Student: The target is a YbgC/YbaW family acyl-CoA thioester hydrolase from Sutterellaceae.

Target sequence: MSGKVFEQPLRIRWNHCDPAGIVYHPQYFVMLNNAMEDFFRECAGLSYEESLVEGYGFPIAGIRCDFCAPSRCGDDCVLRMWIESIGTTSVRFAMTIHAGDECRLACIETAVCAAREGDAVVKRPIPGEMRGRLEEYLKAPEVPELALRA

Starting minibinder sequence: MSEEQREFSREFAELMRQLLQADKRLERDPSEENQRELNEVLGELERLMFRYRDEGFSGPVSWEGGRFSIEVLVNLFDDFFRDFFRQ

Backbone model:
């Protein structure tokens, strides 16, 4: 198996859902954000608290997302995350949510390593040790990119 | 990128910032008031995401075969990321 995949179970709960029991579309982005924070803490070596102290982080610069099918309260899903590509300052993350074999969400988020310098937020090269950790999750070259309609 | 796409992306980024902040507030303090605030932002952002469906407006959102897809460019240098870093 080339490249690691980060996985989390994801139970759909009432607080994710509208009164009809269907997940609000924007709530998926909260789920993805929480997974991204967990990934950086557990796998990349940069917790949210550490990013505040060290003065750099990985803000999201772009989102492409397909909402494949609705999710309902009580659904047992699995969130999966891996890296499509890593540049000098950027990381293209792929994320999916499935209930069994059914896709609920497929998303590409571009994160950019950035820091505050005076009054500006500027891009920085990804630190070398962190790049090494991120590369463990880079998809194998022969694996096609996540196909999105967006 | 069209001016319409830039406007959508700016609105999306601002509401997304509010949503993430509301979510963290609810996590720290699961009260009815914080839940209502989260739901309000969710509704506003969902309305923005569906704005183009009924208006015939060409933009960063597409609908095909009952599926919903978006593409947005979140501004790296807006308040969302400035609040993220300490001064």
């Amino acid at each position: 198996m080339s490249g690691k995949v980060f996985e989390q179970p994801l139970r759909i709960r009432w607080n994710h859902c509208d009164p009809a029991g269907i997940v609000y579309h924007p709530q998926y982005f909260v789920m993805l954000n929480n997974a991204m924070e967990d990934f950086f803490r557990e796998c990349a070596g940069l917790s949210y608290e550490e990013s505040l102290v060290e003065g750099y982080g990985f803000p999201i610069a772009g989102i492409r997302c397909d909402f494949c099918a609705p999710s309902r309260c009580g659904d047992d899903c699995v969130l999966r995350m891996w890296i499509e590509s890593i540049g000098t300052t950027s990381v293209r993350f792929a994320m999916t949510i499935h209930a069994g074999d059914e896709c609920r969400l497929a998303c590409i988020e571009t994160a950019v390593c950035a820091a505050r310098e005076g009054d500006a937020v500027v891009k920085r090269p990804i630190p070398g040790e962190m790049r090494g950790r991120l590369e463990e999750y880079l998809k194998a070259p022969e694996v096609p990119e996540l196909a999105l309609r967006a | 990128m069209s001016e319409e796409q830039r406007e959508f992306s700016r609105e999306f980024a601002e509401l997304m910032r509010q949503l993430l902040q509301a979510d963290k507030r609810l996590e720290r303090d699961p009260s009815e008031e914080n839940q209502r605030e989260l739901n309000e932002v969710l509704g506003e952002l969902e309305r923005l995401m569906f704005r183009y469906r009924d208006e015939g407006f060409s933009g960063p959102v597409s609908w095909e075969g009952g599926r919903f897809s978006i593409e947005v460019l979140v501004n790296l240098f807006d308040d969302f990321f400035r609040d993220f870093f300490r001064q």

Tutor: Every structure and effect here is predicted, and none comes from a measurement.

Student: What do the binder mutations F68L and E71D do in the first step?

Tutor: The modelled interaction gets stronger. Both lie in the binder's second strand and keep their partners: Leu68 touches target His25 and pairs backbones with target Phe67, while Asp71 rests against target Arg64. Binder Arg67 and Asn75 gain hydrogen bonds to the target backbone, so smaller side chains may let the strand settle better. Both mutations enter the template, the best design so far, on which each step builds.

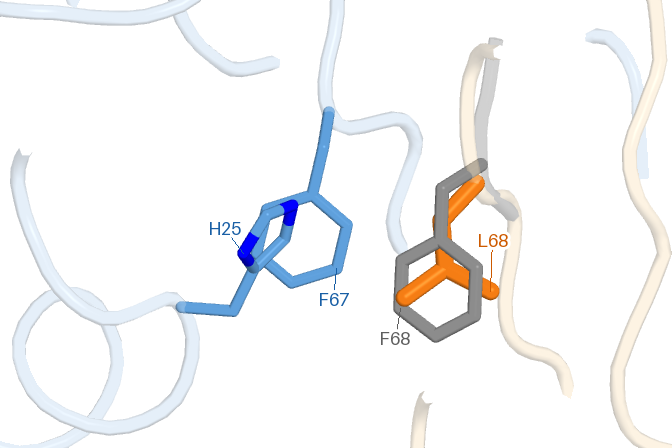
F68L beside target His25 and Phe67, with the old side chain gray, the new one orange and target residues blue. Throughout, dashed lines are the polar contacts of just the one model drawn; the discussion ignores those that don't recur across predictions.

Student: What about D78Q with F81L?

Tutor: They are predicted to diminish binding greatly. Binder Asp78, in a loop, only grazes target Val121, but Phe81 in the third helix covers target Gly55, Tyr56, Ala114, Ala115 and Val121. Leucine may be too small for that patch, though the variant cannot be placed reliably.

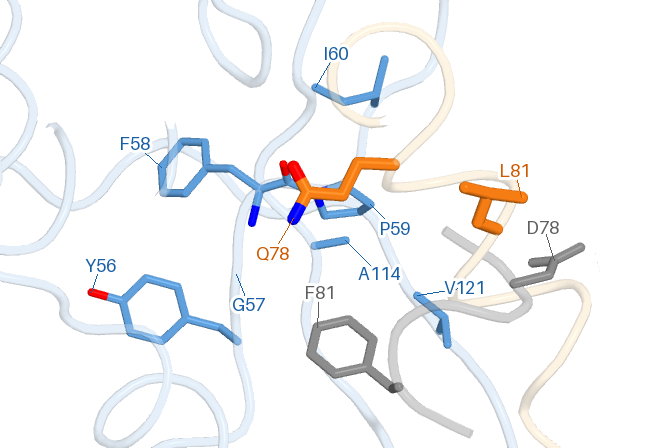
F81L and D78Q laid onto the earlier pose, near target Tyr56, Pro59, Ala114 and Val121.

Student: And F81L with V74L?

Tutor: The modelled interaction gets much weaker. The binder shifts, and neither leucine holds a lasting contact. Its loop residue Val74 normally nestles against target Ile60 and Ile63 and pairs backbones with target Ala61, so losing either anchor could be responsible.

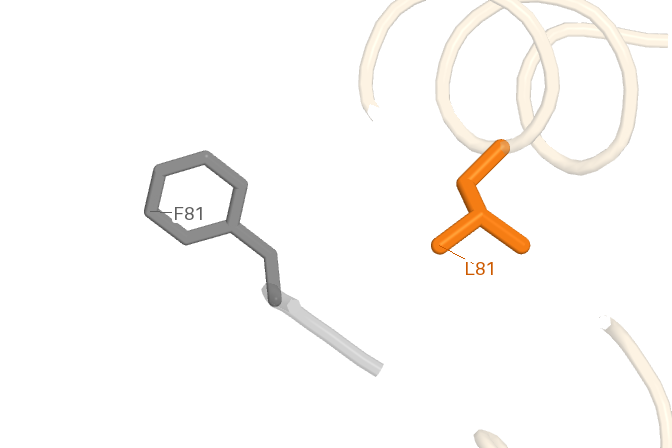
F81L, with the old binder laid onto the new pose.

Student: How do K24V and L45F fare?

Tutor: They are expected to hurt. In the binder's first helix, valine gives up Lys24's salt bridge to target Glu37 and its contact with target Tyr48. In the second helix, Phe45 keeps target Pro26 and also reaches target Phe29, apparently too little compensation.

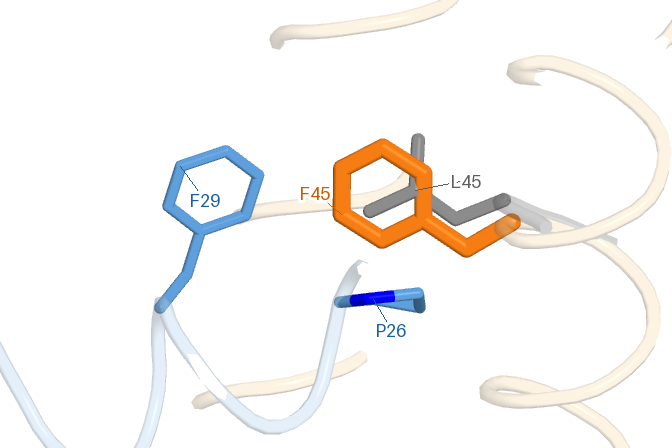
L45F beside target Pro26 and Phe29.

Student: What happens with L45W and N75K?

Tutor: A large drop in affinity is predicted, with no dependable pose. Tryptophan may be too bulky where binder Leu45 meets target Pro26. Lysine might also disturb the loop where binder Asn75 bonds through its backbone to target Ala61.

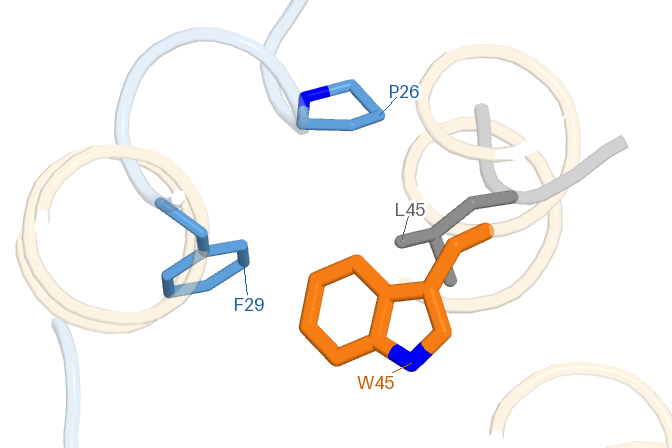
L45W laid onto the earlier pose, with target Pro26 and Phe29.

Student: And L20S with F84Q?

Tutor: This pair is expected to reduce affinity. Serine in the first helix scarcely reaches target Asn33, which Leu20 rests against. In the third helix, Gln84 still touches target Leu52 but trades aromatic packing against target Tyr48 for a hydrogen bond. That bond may not repay the lost nonpolar surface.

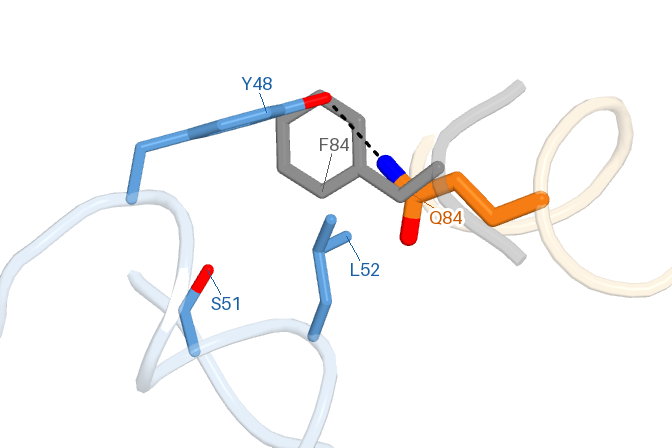
F84Q with target Tyr48, Ser51 and Leu52.

Student: What if L20V comes with R67N?

Tutor: Predicted binding falls sharply. Binder Val20 still meets target Asn33. On the binder's second strand, however, Arg67's hydrogen bonds with target Cys68 and Arg149 disappear, and the shorter asparagine only brushes the surface. That seems the likelier cause, although helix contacts around target His25 also go.

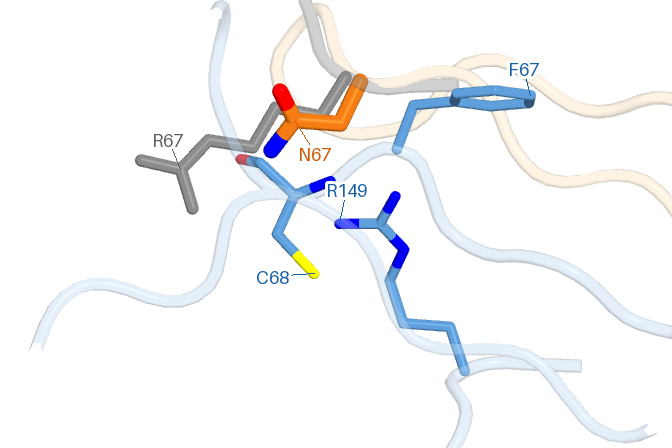
R67N near target Phe67, Cys68 and Arg149.

Student: How about K24E and S69P?

Tutor: They are expected to hurt badly, and no trustworthy pose emerges. Glu24 would put a negative charge near target Glu37, replacing a salt bridge. Proline removes the hydroxyl of binder Ser69, which hydrogen-bonds to target Asp66, and could distort the pairing strand.

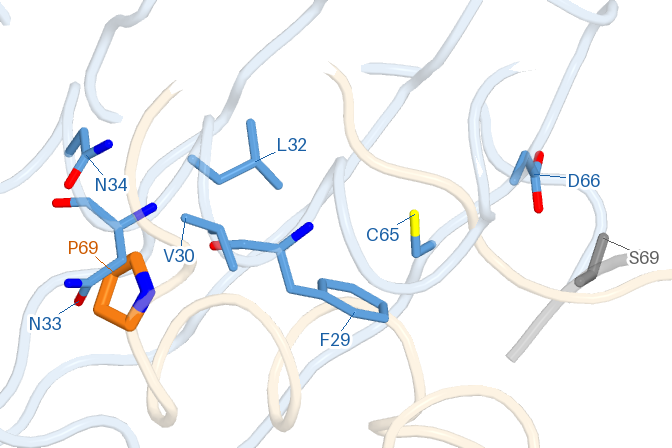
S69P laid onto the earlier pose, with target residues including Phe29, Cys65 and Asp66.

Student: And F12H with K24L?

Tutor: The modelled interaction becomes far weaker, leaving the binder's placement uncertain. Histidine is more polar than Phe12, which leans from the first helix onto target Phe29, and leucine cannot form Lys24's salt bridge with target Glu37. Either loss could matter.

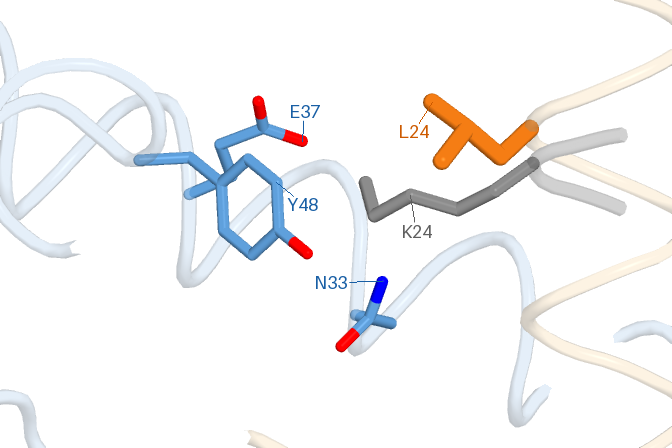
K24L with target Asn33, Glu37 and Tyr48.

Student: What do R67I and I70V do?

Tutor: They are predicted to diminish binding. Binder Ile67 touches target Cys68 but lacks arginine's hydrogen bonds to it and to target Arg149. Further along the strand, Val70 preserves the backbone pairing with target Cys65. As with R67N, the lost bonds are a plausible cause.

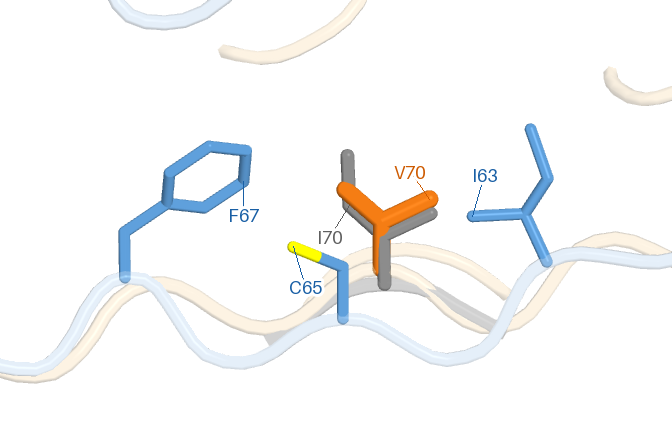
I70V beside target Ile63, Cys65 and Phe67.

Student: What follows from E46K and L68K?

Tutor: Expected affinity drops steeply. Both lysines keep the earlier packing, but the second helix loses Glu46's hydrogen bond to the backbone of target His25; lysine's side chain cannot accept such a bond. Lys68 also brings charge against target Phe67, where a nonpolar group probably sits more comfortably.

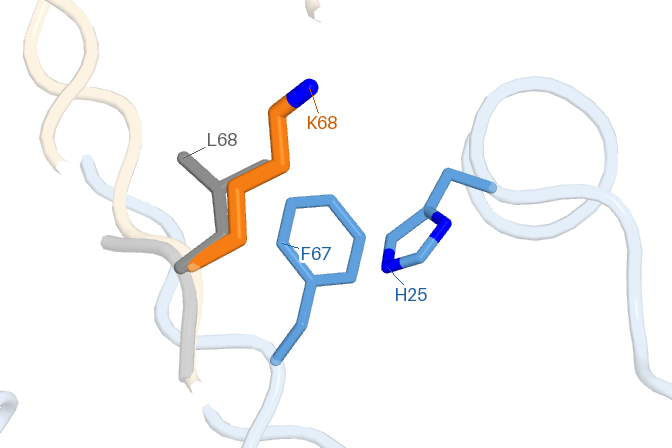
L68K beside target His25 and Phe67.

Student: And R28K with D78L?

Tutor: They are predicted to diminish binding severely, with no reliable pose. Binder Arg28, in the first helix, only skims target Tyr48, as the loop's Asp78 does target Val121. Such faint contacts do not explain the result.

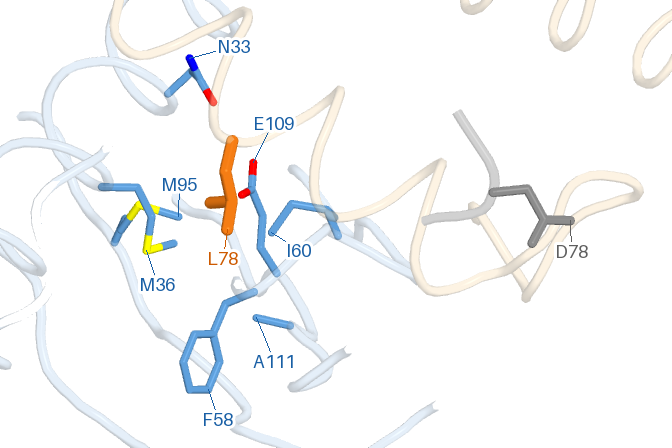
D78L laid onto the earlier pose, with target residues including Met36, Phe58 and Ile60.

Student: What about F84L and Q87G?

Tutor: Predicted binding is essentially unchanged, and the template stays. Binder Leu84 lets go of target Tyr48 but holds target Leu52, suggesting that a smaller nonpolar residue suffices. At the binder's tip, glycine loses only a glancing contact with target Arg116.

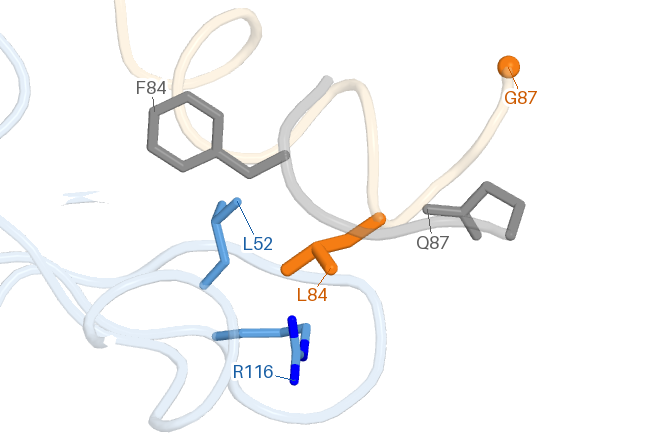
F84L and Q87G with target Leu52 and Arg116, the old binder laid onto the new pose.

Student: How do E46M and E64I turn out?

Tutor: They are expected to reduce affinity greatly, and the binder finds no convincing placement. Methionine lacks the carboxylate that binder Glu46 offers the backbone of target His25. Isoleucine may also upset the first strand, where binder Glu64 bonds through its backbone to target Arg149.

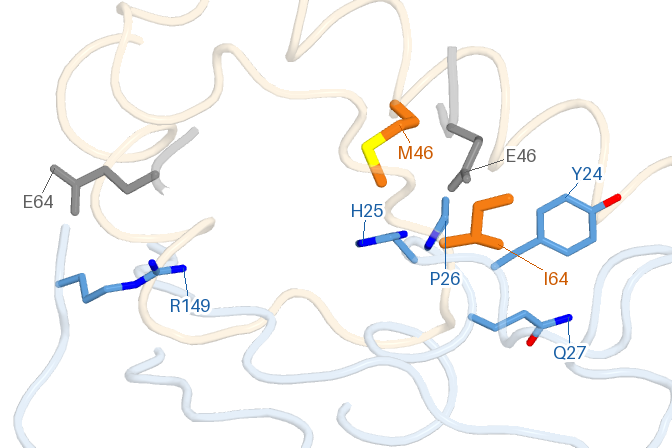
E46M and E64I laid onto the earlier pose, near target Tyr24, His25, Pro26 and Arg149.

Student: And L68Y with F85L?

Tutor: The modelled interaction weakens a great deal. The binder moves, and Tyr68 lands on target Phe29 and Ile60, abandoning the backbone pairing with target Phe67. In the third helix, Leu85 loses Phe85's hold on target Leu52, Gly55 and Arg116. Either mutation could drive the shift.

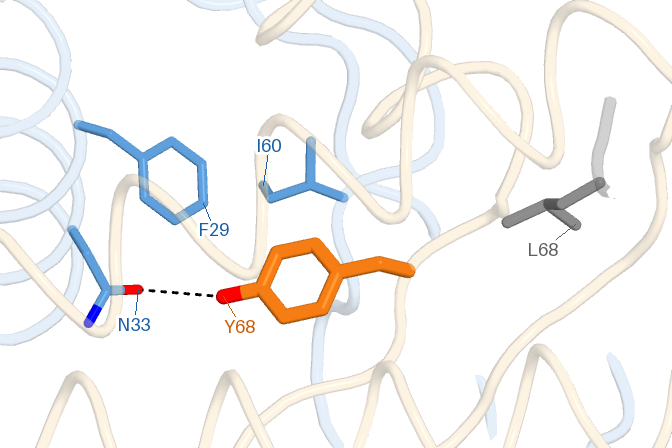
L68Y with target Phe29, Asn33 and Ile60, the old binder laid onto the new pose.

Student: What do L42A and F85W do?

Tutor: They are predicted to boost binding, and both join the template. Each actually has fewer partners: Ala42 in the second helix keeps target Gln27 but loses Pro26, while Trp85 keeps target Arg116 but loses Leu52 and Gly55. Elsewhere, binder Glu46 gains a hydrogen bond to target His25, and binder Phe12 reaches target Ile63. Alanine may let the helices settle, and tryptophan offers arginine a broad ring face, but their contributions cannot be separated.

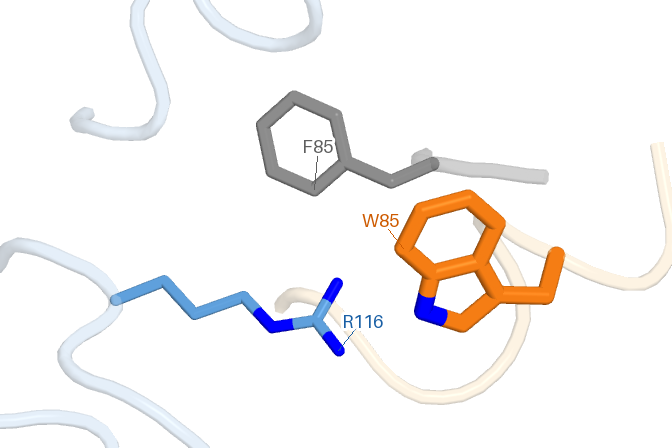
F85W beside target Arg116, the old binder laid onto the new pose.

Student: How about V61I and F81L?

Tutor: They are expected to hurt considerably. Binder position 61, in the first strand, makes no stable target contact with either residue. Leu81 retains target Val121 but loses target Gly55, Tyr56, Ala115 and Arg116. F81L accompanies a large predicted loss in three different pairings, which strongly suggests that the ring matters.

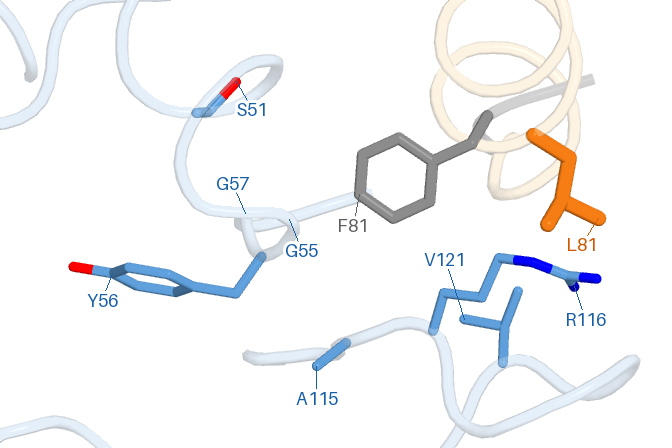
F81L among target residues including Gly55, Tyr56, Ala115, Arg116 and Val121.

Student: And L20F with E27R?

Tutor: The modelled interaction stays about level, so neither is kept. In the first helix, Phe20 holds target Asn33 and exchanges target Val30 for Phe29. Unlike Glu27, Arg27 hydrogen-bonds to target Asn34 and forms a salt bridge with target Glu37. Added contacts evidently need not bring a net gain.

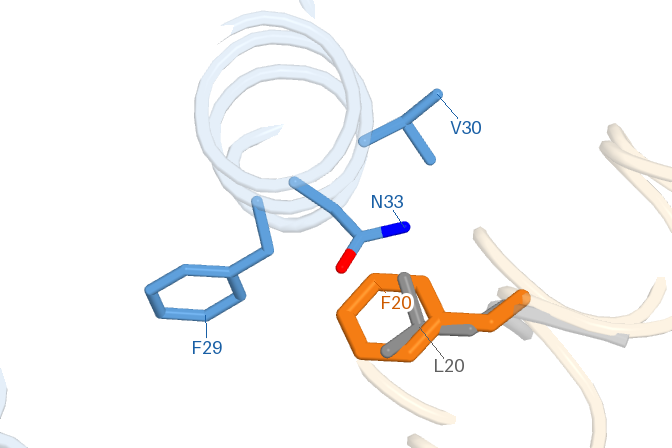
L20F with target Phe29, Val30 and Asn33.

Student: What about L20F with K24R?

Tutor: That is expected to reduce affinity. Phe20 makes the same exchange, and binder Arg24 keeps lysine's contacts with target Glu37 and Tyr48, so the contacts offer no clear reason. Arginine may fit less well, or Arg27 may offset a cost of Phe20 in the previous step.

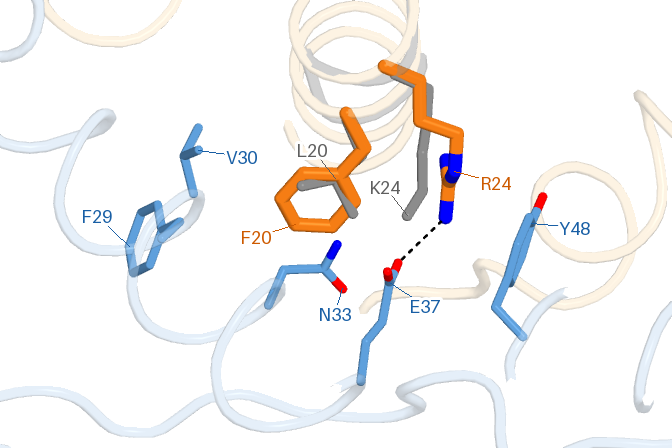
L20F and K24R with target Phe29, Val30, Asn33, Glu37 and Tyr48.

Student: Which design comes out best overall?

Tutor: The template carrying L42A, F68L, E71D and F85W. It is predicted to bind far better than the start, with a confidently modelled interface.

Final sequence: MSEEQREFSREFAELMRQLLQADKRLERDPSEENQRELNEVAGELERLMFRYRDEGFSGPVSWEGGRLSIDVLVNLFDDFFRDFWRQ

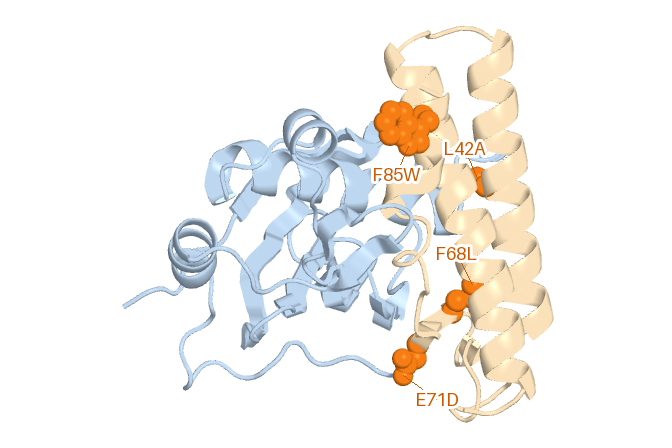
The final complex, with the target pale blue, the binder pale orange and side chains that differ from the start as orange spheres.

Student: So what does this target want from a binder?

Tutor: The predictions favor a strand and loop, binder residues 68 to 74, pairing backbones with target Phe67, Cys65, Ile63 and Ala61. Nonpolar Leu68 and Ile70 suit this stretch, alongside Asp71, while Arg67 and Ser69 supply hydrogen bonds.

On the binder's first two helices, they favor hydrophobic Phe12, Leu20 and Leu45 against target Pro26, Phe29 and Val30, a lysine at 24 for target Glu37, and a glutamate at 46 for target His25. The third helix does best with aromatic Phe81 near target Tyr56 and Val121, a nonpolar residue at 84, and Trp85 in combination with the second helix's small Ala42.

They disfavor proline in the pairing strand, charge at binder position 68, leucine at 81, and replacing Lys24, Glu46, Arg67 or Asp78. Because the mutations come in pairs, each preference for a single position remains an inference.